# Mutating a nanobody against a LysR family regulator

The starting design is a 121-residue nanobody (VHH), and it has no convincingly modelled position on its target, a LysR family transcriptional regulator from Enterobacterales. The target sequence may cover just one domain. Every structure and outcome here is computed, not measured.

Target: MLANLEVKWLYDVIALEESRSFTLAAKARNISQSSFSRRIQSLEASLGFSIFDRSANPLQLTNRGKIFVGYARNMLDDMDFSDQPY

Starting nanobody: QVQLQESGGGLVQPGGSLRLSCAASGRTSSINSVSWFRQAPGKEREFVAVARLYSGKTFYADSVQGRFTVSRDDAKNTVYLQMNSLKPEDTAVYYCAISLSVIRPREYDYWGQGTQVTVSA

Backbone model:
């Protein structure tokens, strides 16, 4: 169920997918690791599935997570309204 | 881990056309965008064009709008810059650059070596 998807969650998910590290992703998002981790957990609870396989080293996406990240990338790319992309 | 190779530069008369290629190799699975920049002698490097690979959107600098077109061949991991109606002011070294991140789209992670374009009578 995707009742309350927030845009900040899309940025959080992409940051974690790109860095594969909760610490680095939290730093990139300018929040504490504990706050970042809670936001990811809240998103996964809202979705009803895990995006990330935390048992993997390095951190990996679940199969459903790969699909979700694909949609998140398309949505964020479409929302960039800059007339000067440089 | 990503190498970029530009090609297709050369000497051309005003009004002529060239097609530049930017071929990517290595670990290319996460490329978000491919951009073209140029730098003329004594000037700062300037943006020319970008192809955003997930949305398919393209953007151009005002100075090249309507004359240059970006296209891509995903099977070859290659992006092209078609340059038409070339002017002496287009003379520069052209670089391709890639961004790996949709959330930091103007952080260019890898750059090519450049290809010279010279437009002169």
């Amino acid at each position: 169920m995707l009742a309350n998807l927030e845009v900040k969650w899309l940025y959080d998910v992409i940051a974690l997918e790109e860095s594969r590290s909760f610490t680095l992703a939290a730093k990139a998002r300018n929040i504490s690791q504990s706050s970042f981790s809670r936001r990811i957990q809240s998103l996964e609870a809202s979705l009803g599935f895990s995006i990330f396989d935390r048992s993997a080293n390095p951190l990996q996406l679940t199969n459903r997570g790969k699909i979700f990240v694909g949609y998140a990338r398309n949505m964020l790319d479409d929302m960039d309204f800059s007339d000067q992309p440089y | 881990q990503v190498q970029l190779q530009e090609s297709g530069g050369g000497l051309v008369q005003p009004g002529g056309s060239l097609r530049l290629s930017c071929a990517a190799s290595g670990r290319t699975s996460s490329i978000n965008s491919v951009s073209w920049f140029r730098q003329a002698p004594g000037k700062e490097r300037e943006f020319v064009a970008v192809a955003r690979l997930y949305s398919g959107k393209t953007f151009y600098a005002d100075s090249v709008q309507g004359r240059f077109t970006v296209s891509r061949d995903d099977a070859k991991n290659t992006v092209y810059l078609q340059m038409n109606s070339l002017k002496p002011e287009d003379t520069a070294v052209y670089y391709c650059a890639i961004s790996l991140s949709v959330i930091r789209p103007r952080e260019y992670d890898y750059w090519g070596q450049g290809t010279q374009v010279t437009v002169s009578a």

Numbering is sequential along each chain, with no antibody scheme applied. Each trial mutates the best nanobody so far, the incumbent, and is compared with it.

Trial 1. What does F59I/I103F do, swapping aromatic and aliphatic side chains between CDR2 and CDR3? Result: the variant ranks worse. Neither it nor the start has a trustworthy placement, so contacts cannot say why. The start remains the incumbent.

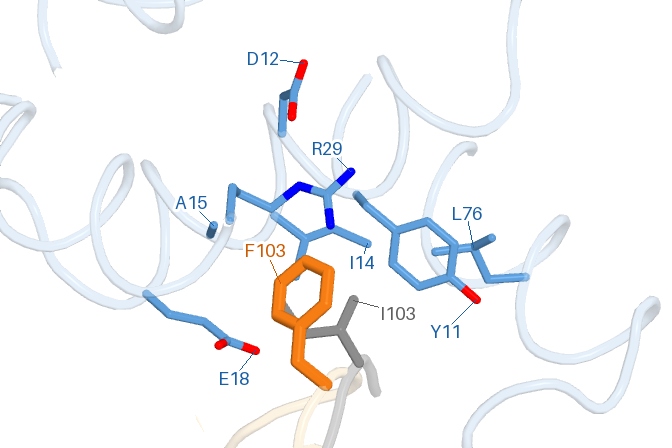
I103F near target Tyr11, Ile14 and Ala15, with the old side chain in gray, the new in orange and target residues in blue. These views use one predicted model apiece and draw its polar contacts as dashes; the text goes by what most predictions agree on, which may be fewer bonds.

Trial 2. How does L100V/R104K, a conservative pair in CDR3, fare? Result: it is predicted to bind worse. Both side chains shorten while keeping their character, and there is still no settled interface to interpret. The pair is dropped.

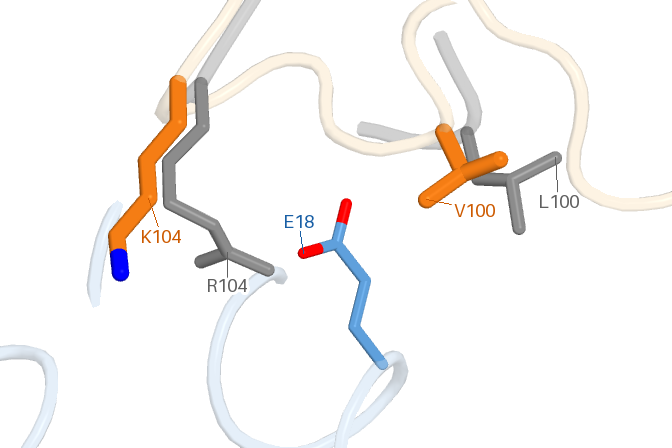
L100V and R104K, with target Glu18.

Trial 3. What about L100R, which puts a positive charge in CDR3? Result: the mutation is predicted to diminish binding and is not kept. The target has many acidic residues, but this arginine brings no reliable pose in which to pair with one.

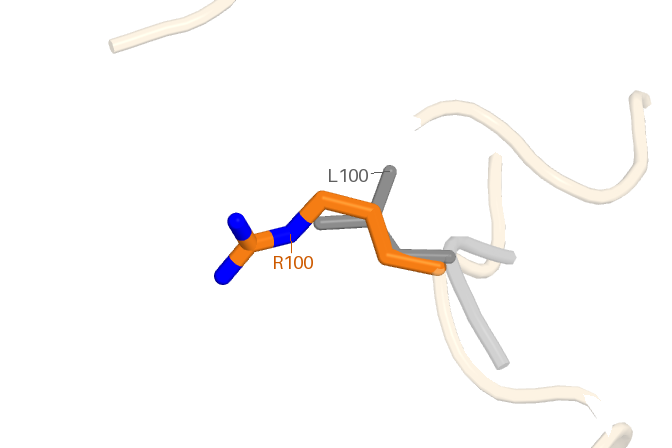
L100R, with no target residue near enough to draw.

Trial 4. What happens when R52N/F59Y removes a charge and adds a hydroxyl in CDR2? Result: the design ranks worse. Its placement stays uncertain, leaving the drop unexplained, and the start is retained.

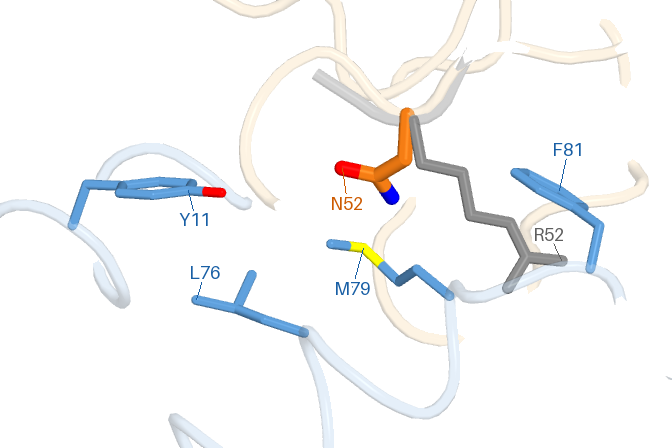
R52N with target Tyr11, Leu76, Met79 and Phe81, the old binder overlaid on the new pose.

Trial 5. What is the effect of V102A, which trims two methyl groups from CDR3? Result: it is predicted to bind far better and becomes the incumbent. A defined pose appears, with the backbone of Ala102 hydrogen bonding to the target's Glu18. Valine could offer the same backbone, so the likely advantage is size: alanine may let the loop get close enough to the target's helices to make that bond.

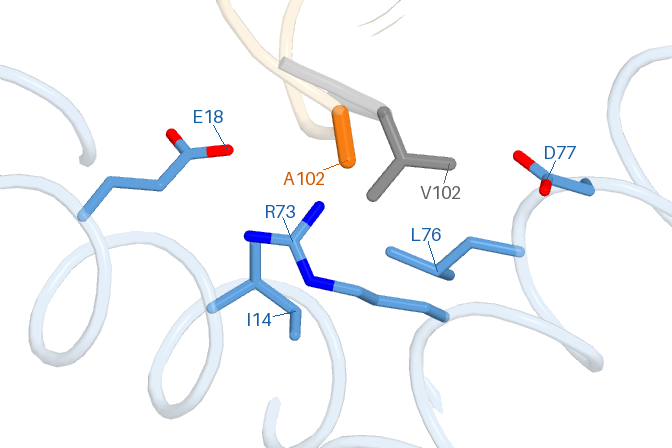
V102A among target Ile14, Glu18, Arg73, Leu76 and Asp77.

Trial 6. Where does N32S/R52N, in CDR1 and CDR2, leave the design? Result: it ranks far worse and is discarded. The pose is no longer dependable. The binder's Asn32 only grazes target Arg73 in the incumbent, whereas Arg52 forms salt bridges with the target's Asp77 and Asp80, lies against Phe81 and hydrogen bonds to Tyr86. Short, neutral asparagine cannot form those salt bridges, making R52N the likelier cause, though it is not tested alone.

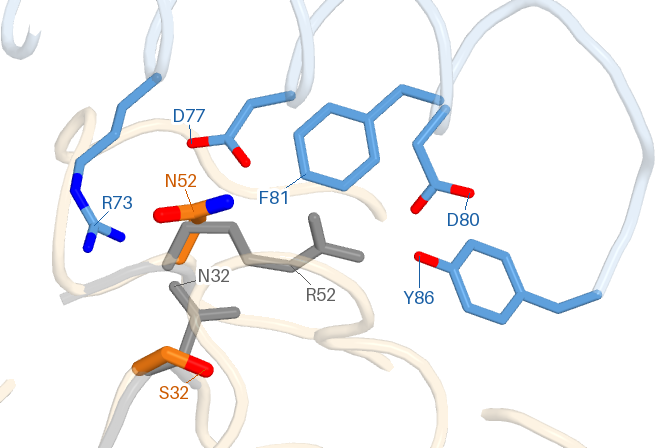
N32S and R52N overlaid on the earlier pose, with target Arg73, Asp77, Asp80, Phe81 and Tyr86.

Trial 7. How do two aromatic positions in CDR2 respond to Y54I/F59H? Result: the pair is predicted to boost binding and is carried forward. Tyr54 rests against the target's Gly70 and Arg73, while Ile54 meets only Arg73. His59, like the phenylalanine before it, sits against target Phe81 and Tyr86, preserving a flat ring beside two aromatics. With no new contact, the reason for the gain is unclear, and neither mutation can claim it alone.

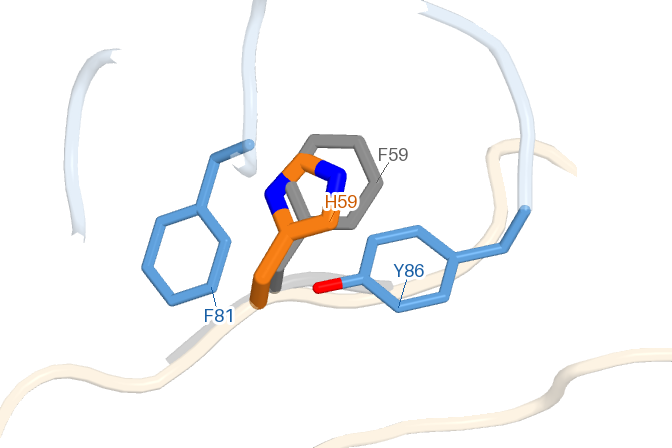
F59H beside target Phe81 and Tyr86.

Trial 8. What comes of R52K/R104K, trading arginine for lysine in CDR2 and CDR3? Result: this ranks better and takes over as the incumbent. Lys52 keeps the salt bridge to target Asp80 and still lies along Asp77 and Phe81, but gives up the Asp77 salt bridge and the Tyr86 hydrogen bond. Lys104 brushes target Ala28, where arginine has no consistent partner. These contacts do not account for the improvement, though they suggest lysine supplies enough charge and reach at 52.

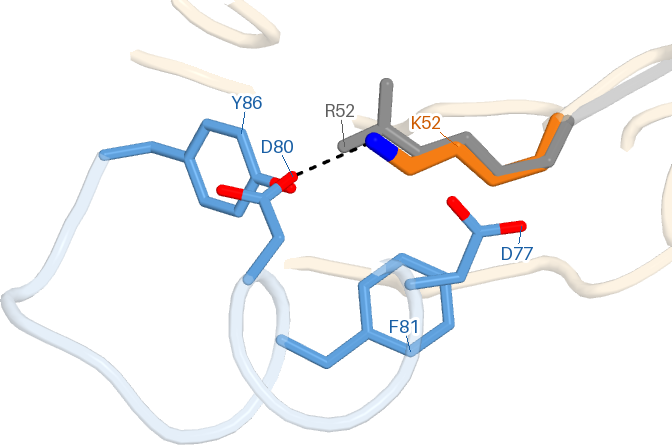
R52K with target Asp77, Asp80, Phe81 and Tyr86.

Trial 9. What does I54V/R106H do to CDR2 and CDR3? Result: predicted binding is worse, so the incumbent stays. Val54 still touches target Arg73. Arg106 makes a salt bridge with the target's Asp80, hydrogen bonds to the backbone of Asp80, Gln84 and Pro85, and leans on Gln84 and Tyr86. Histidine hydrogen bonds to Asp80 and contacts Pro85 and Tyr86, but is shorter and mostly uncharged. Losing arginine's network probably outweighs a new hydrogen bond from binder Asn32 to target Arg73.

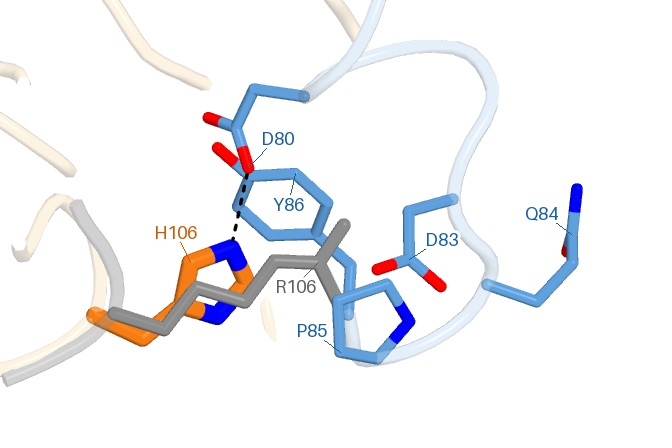
R106H with target Asp80, Asp83, Gln84, Pro85 and Tyr86.

Trial 10. How does K52N/R106M, with neutral residues at both sites, compare? Result: it is predicted to bind far worse and is set aside. The model no longer places the nanobody reliably. Both original side chains form salt bridges with target Asp80, and methionine also lacks the donors arginine offers to the target's backbone. Leaving that aspartate without its partners is a plausible cause.

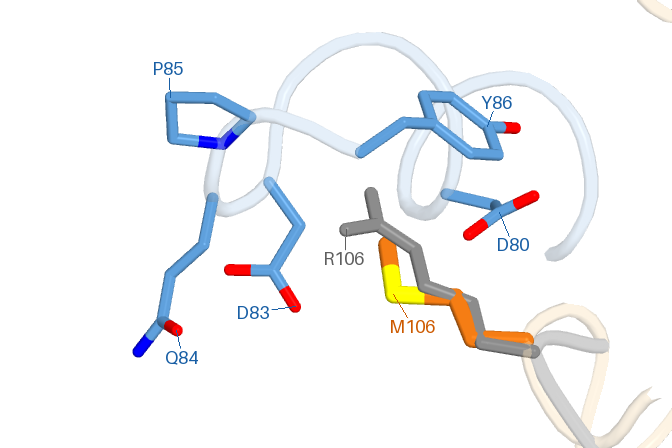
R106M overlaid on the earlier pose, near target Asp80, Gln84, Pro85 and Tyr86.

Trial 11. And S55D/K57Y, which makes CDR2 more negative? Result: the variant ranks far worse and is rejected. Its pose becomes uncertain. In the incumbent, Ser55 hydrogen bonds to target Asp77, while Lys57 forms a salt bridge with target Asp78 and runs alongside Asn74 and Phe81. Aspartate would face a like charge and tyrosine cannot replace the salt bridge, so either could be responsible.

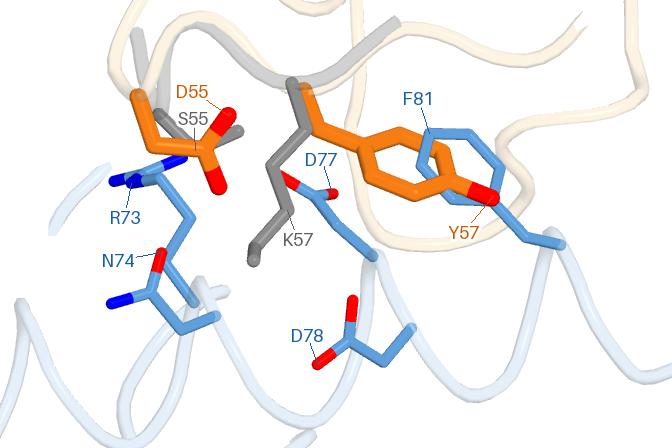
S55D and K57Y overlaid on the earlier pose, with target Asn74, Asp77, Asp78 and Phe81.

Trial 12. What follows from A102L/Y108N in CDR3? Result: the pair is predicted to diminish binding sharply and is dropped. No credible pose remains. Tyr108 has only glancing contact with target Tyr86, whereas Ala102 supplies the backbone bond to target Glu18. Leucine probably crowds that site, as valine seems to, although Y108N may contribute.

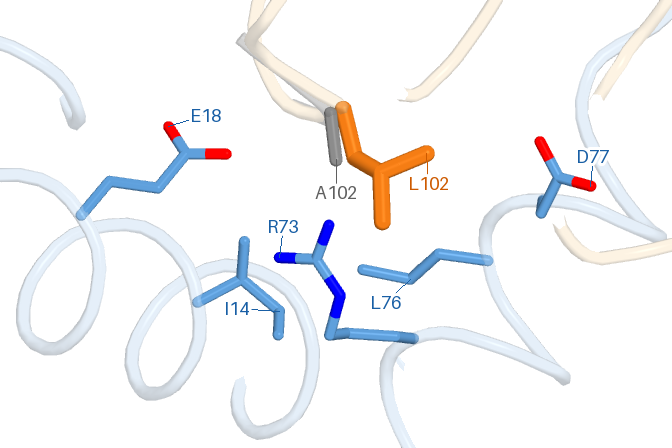
A102L among target Ile14, Glu18, Arg73, Leu76 and Asp77.

Trial 13. What does P105S change in CDR3? Result: it ranks worse, and proline stays. Pro105 nestles against target Asp80, and serine hydrogen bonds to that residue instead. The new bond does not translate into a better prediction, perhaps because proline's ring helps hold the loop in shape next to the binder's Arg106.

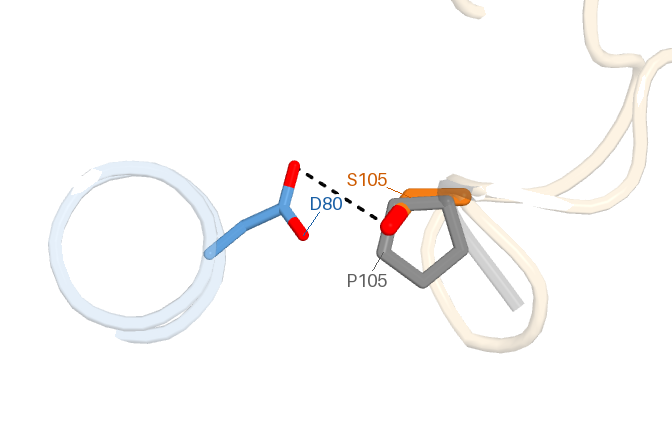
P105S beside target Asp80.

Trial 14. How does the design take S55R/S101R, replacing a serine in each of CDR2 and CDR3? Result: it is predicted to bind far worse, leaving the incumbent in place. The binding position is lost to uncertainty. The serines hydrogen bond to the target's Asp77 and Glu18, respectively. Arginine complements those acids in charge, but may be too long for at least one site where a small hydroxyl already reaches.

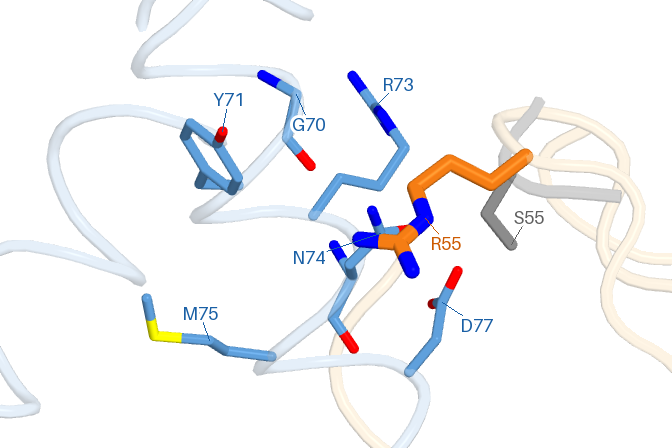
S55R overlaid on the earlier pose, near target Gly70, Arg73, Asn74 and Asp77.

Trial 15. What about A102V/I103S, at neighbouring CDR3 positions? Result: the design ranks far worse and is not kept. It has no dependable placement. Valine restores the bulk removed in trial 5, and serine takes away the hydrophobic side chain with which Ile103 covers the target's Tyr11, Ile14 and Ala15. Given trial 5, valine alone might explain the loss, so serine's share is unknown.

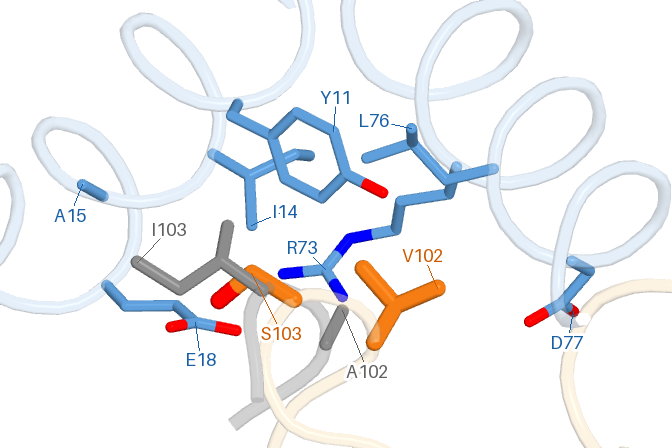
A102V and I103S with target Tyr11, Ile14, Ala15 and Glu18.

Trial 16. What is the outcome of K52L/P105N, in CDR2 and CDR3? Result: predicted binding is far worse, and the variant is discarded. The model cannot settle on a pose. Leucine might still lie against target Phe81, but cannot make lysine's salt bridge to Asp80, and asparagine removes the proline resting on that same aspartate. Both changes could hurt, in line with earlier trials at these positions.

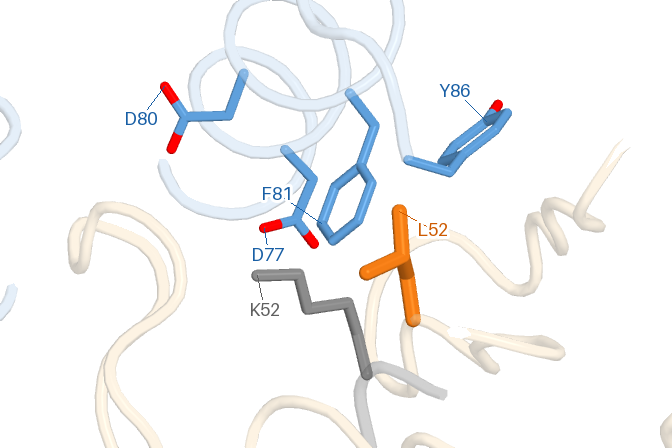
K52L with target Asp77, Asp80, Phe81 and Tyr86.

Trial 17. How does I54F/I103V fare, enlarging a CDR2 hydrophobe and shrinking one in CDR3? Result: it ranks worse, and the incumbent holds. Phe54 still meets target Arg73, and Val103 still meets target Tyr11, Ile14 and Ala15. Elsewhere, the binder's Val50 and Lys52 pick up packing with target Tyr86 and Asp80, respectively, while Lys57 loses touch with target Asn74. Valine may fill its patch less fully, but these contacts offer no clear explanation.

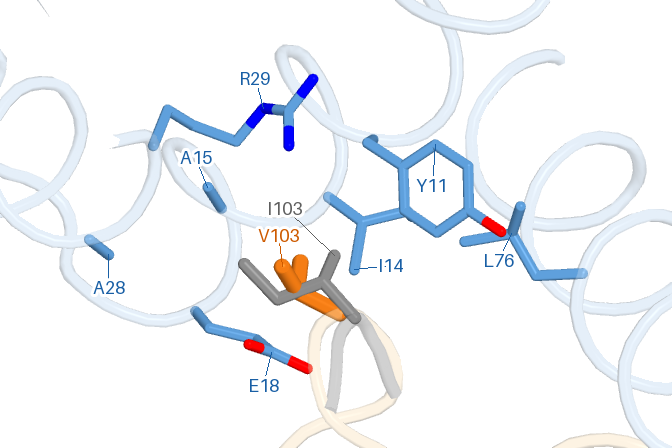
I103V near target Tyr11, Ile14 and Ala15.

The best design overall comes from trial 8 and carries R52K/Y54I/F59H/V102A/R104K. It is predicted to bind far better than the start, with moderate confidence in the modelled interface.

Final nanobody: QVQLQESGGGLVQPGGSLRLSCAASGRTSSINSVSWFRQAPGKEREFVAVAKLISGKTHYADSVQGRFTVSRDDAKNTVYLQMNSLKPEDTAVYYCAISLSAIKPREYDYWGQGTQVTVSA

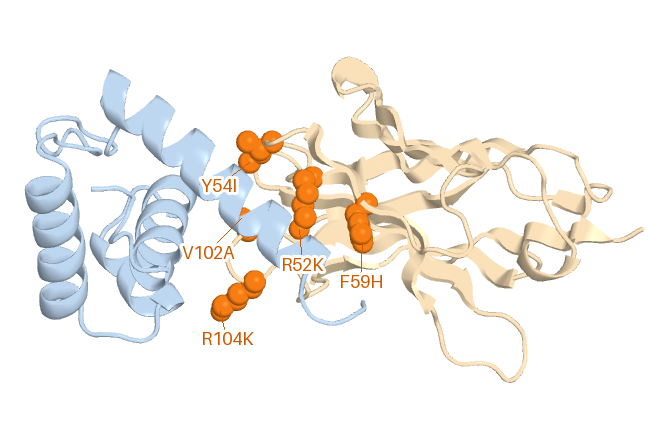
The final complex, with the target in pale blue, the binder in pale orange and side chains that differ from the start as orange spheres.

So what does this target want? The predictions favor positive side chains facing its acidic stretch: binder Lys52 and Arg106 at target Asp80, and Lys57 at target Asp78. Arginine also serves at 52, and at 106 it reaches the backbone of the target's terminal loop. They favor small residues at close approaches, with binder Ser55 bonding to target Asp77, and Ser101 and the Ala102 backbone to target Glu18.

Packing completes the modelled interface. The binder's Ile103 covers target Tyr11, Ile14 and Ala15, Ile54 meets target Arg73, and Pro105 rests on target Asp80. Binder Val50, His59 and framework Phe47 gather around the target's Phe81 and Tyr86.

The predictions argue against extra bulk at binder position 102 and against trading Pro105 for serine, both supported by single mutations. Less directly, because the evidence comes from paired mutations, they discourage neutral residues at 52, 57 or 106, an acid at 55, and arginine at 55 or 101.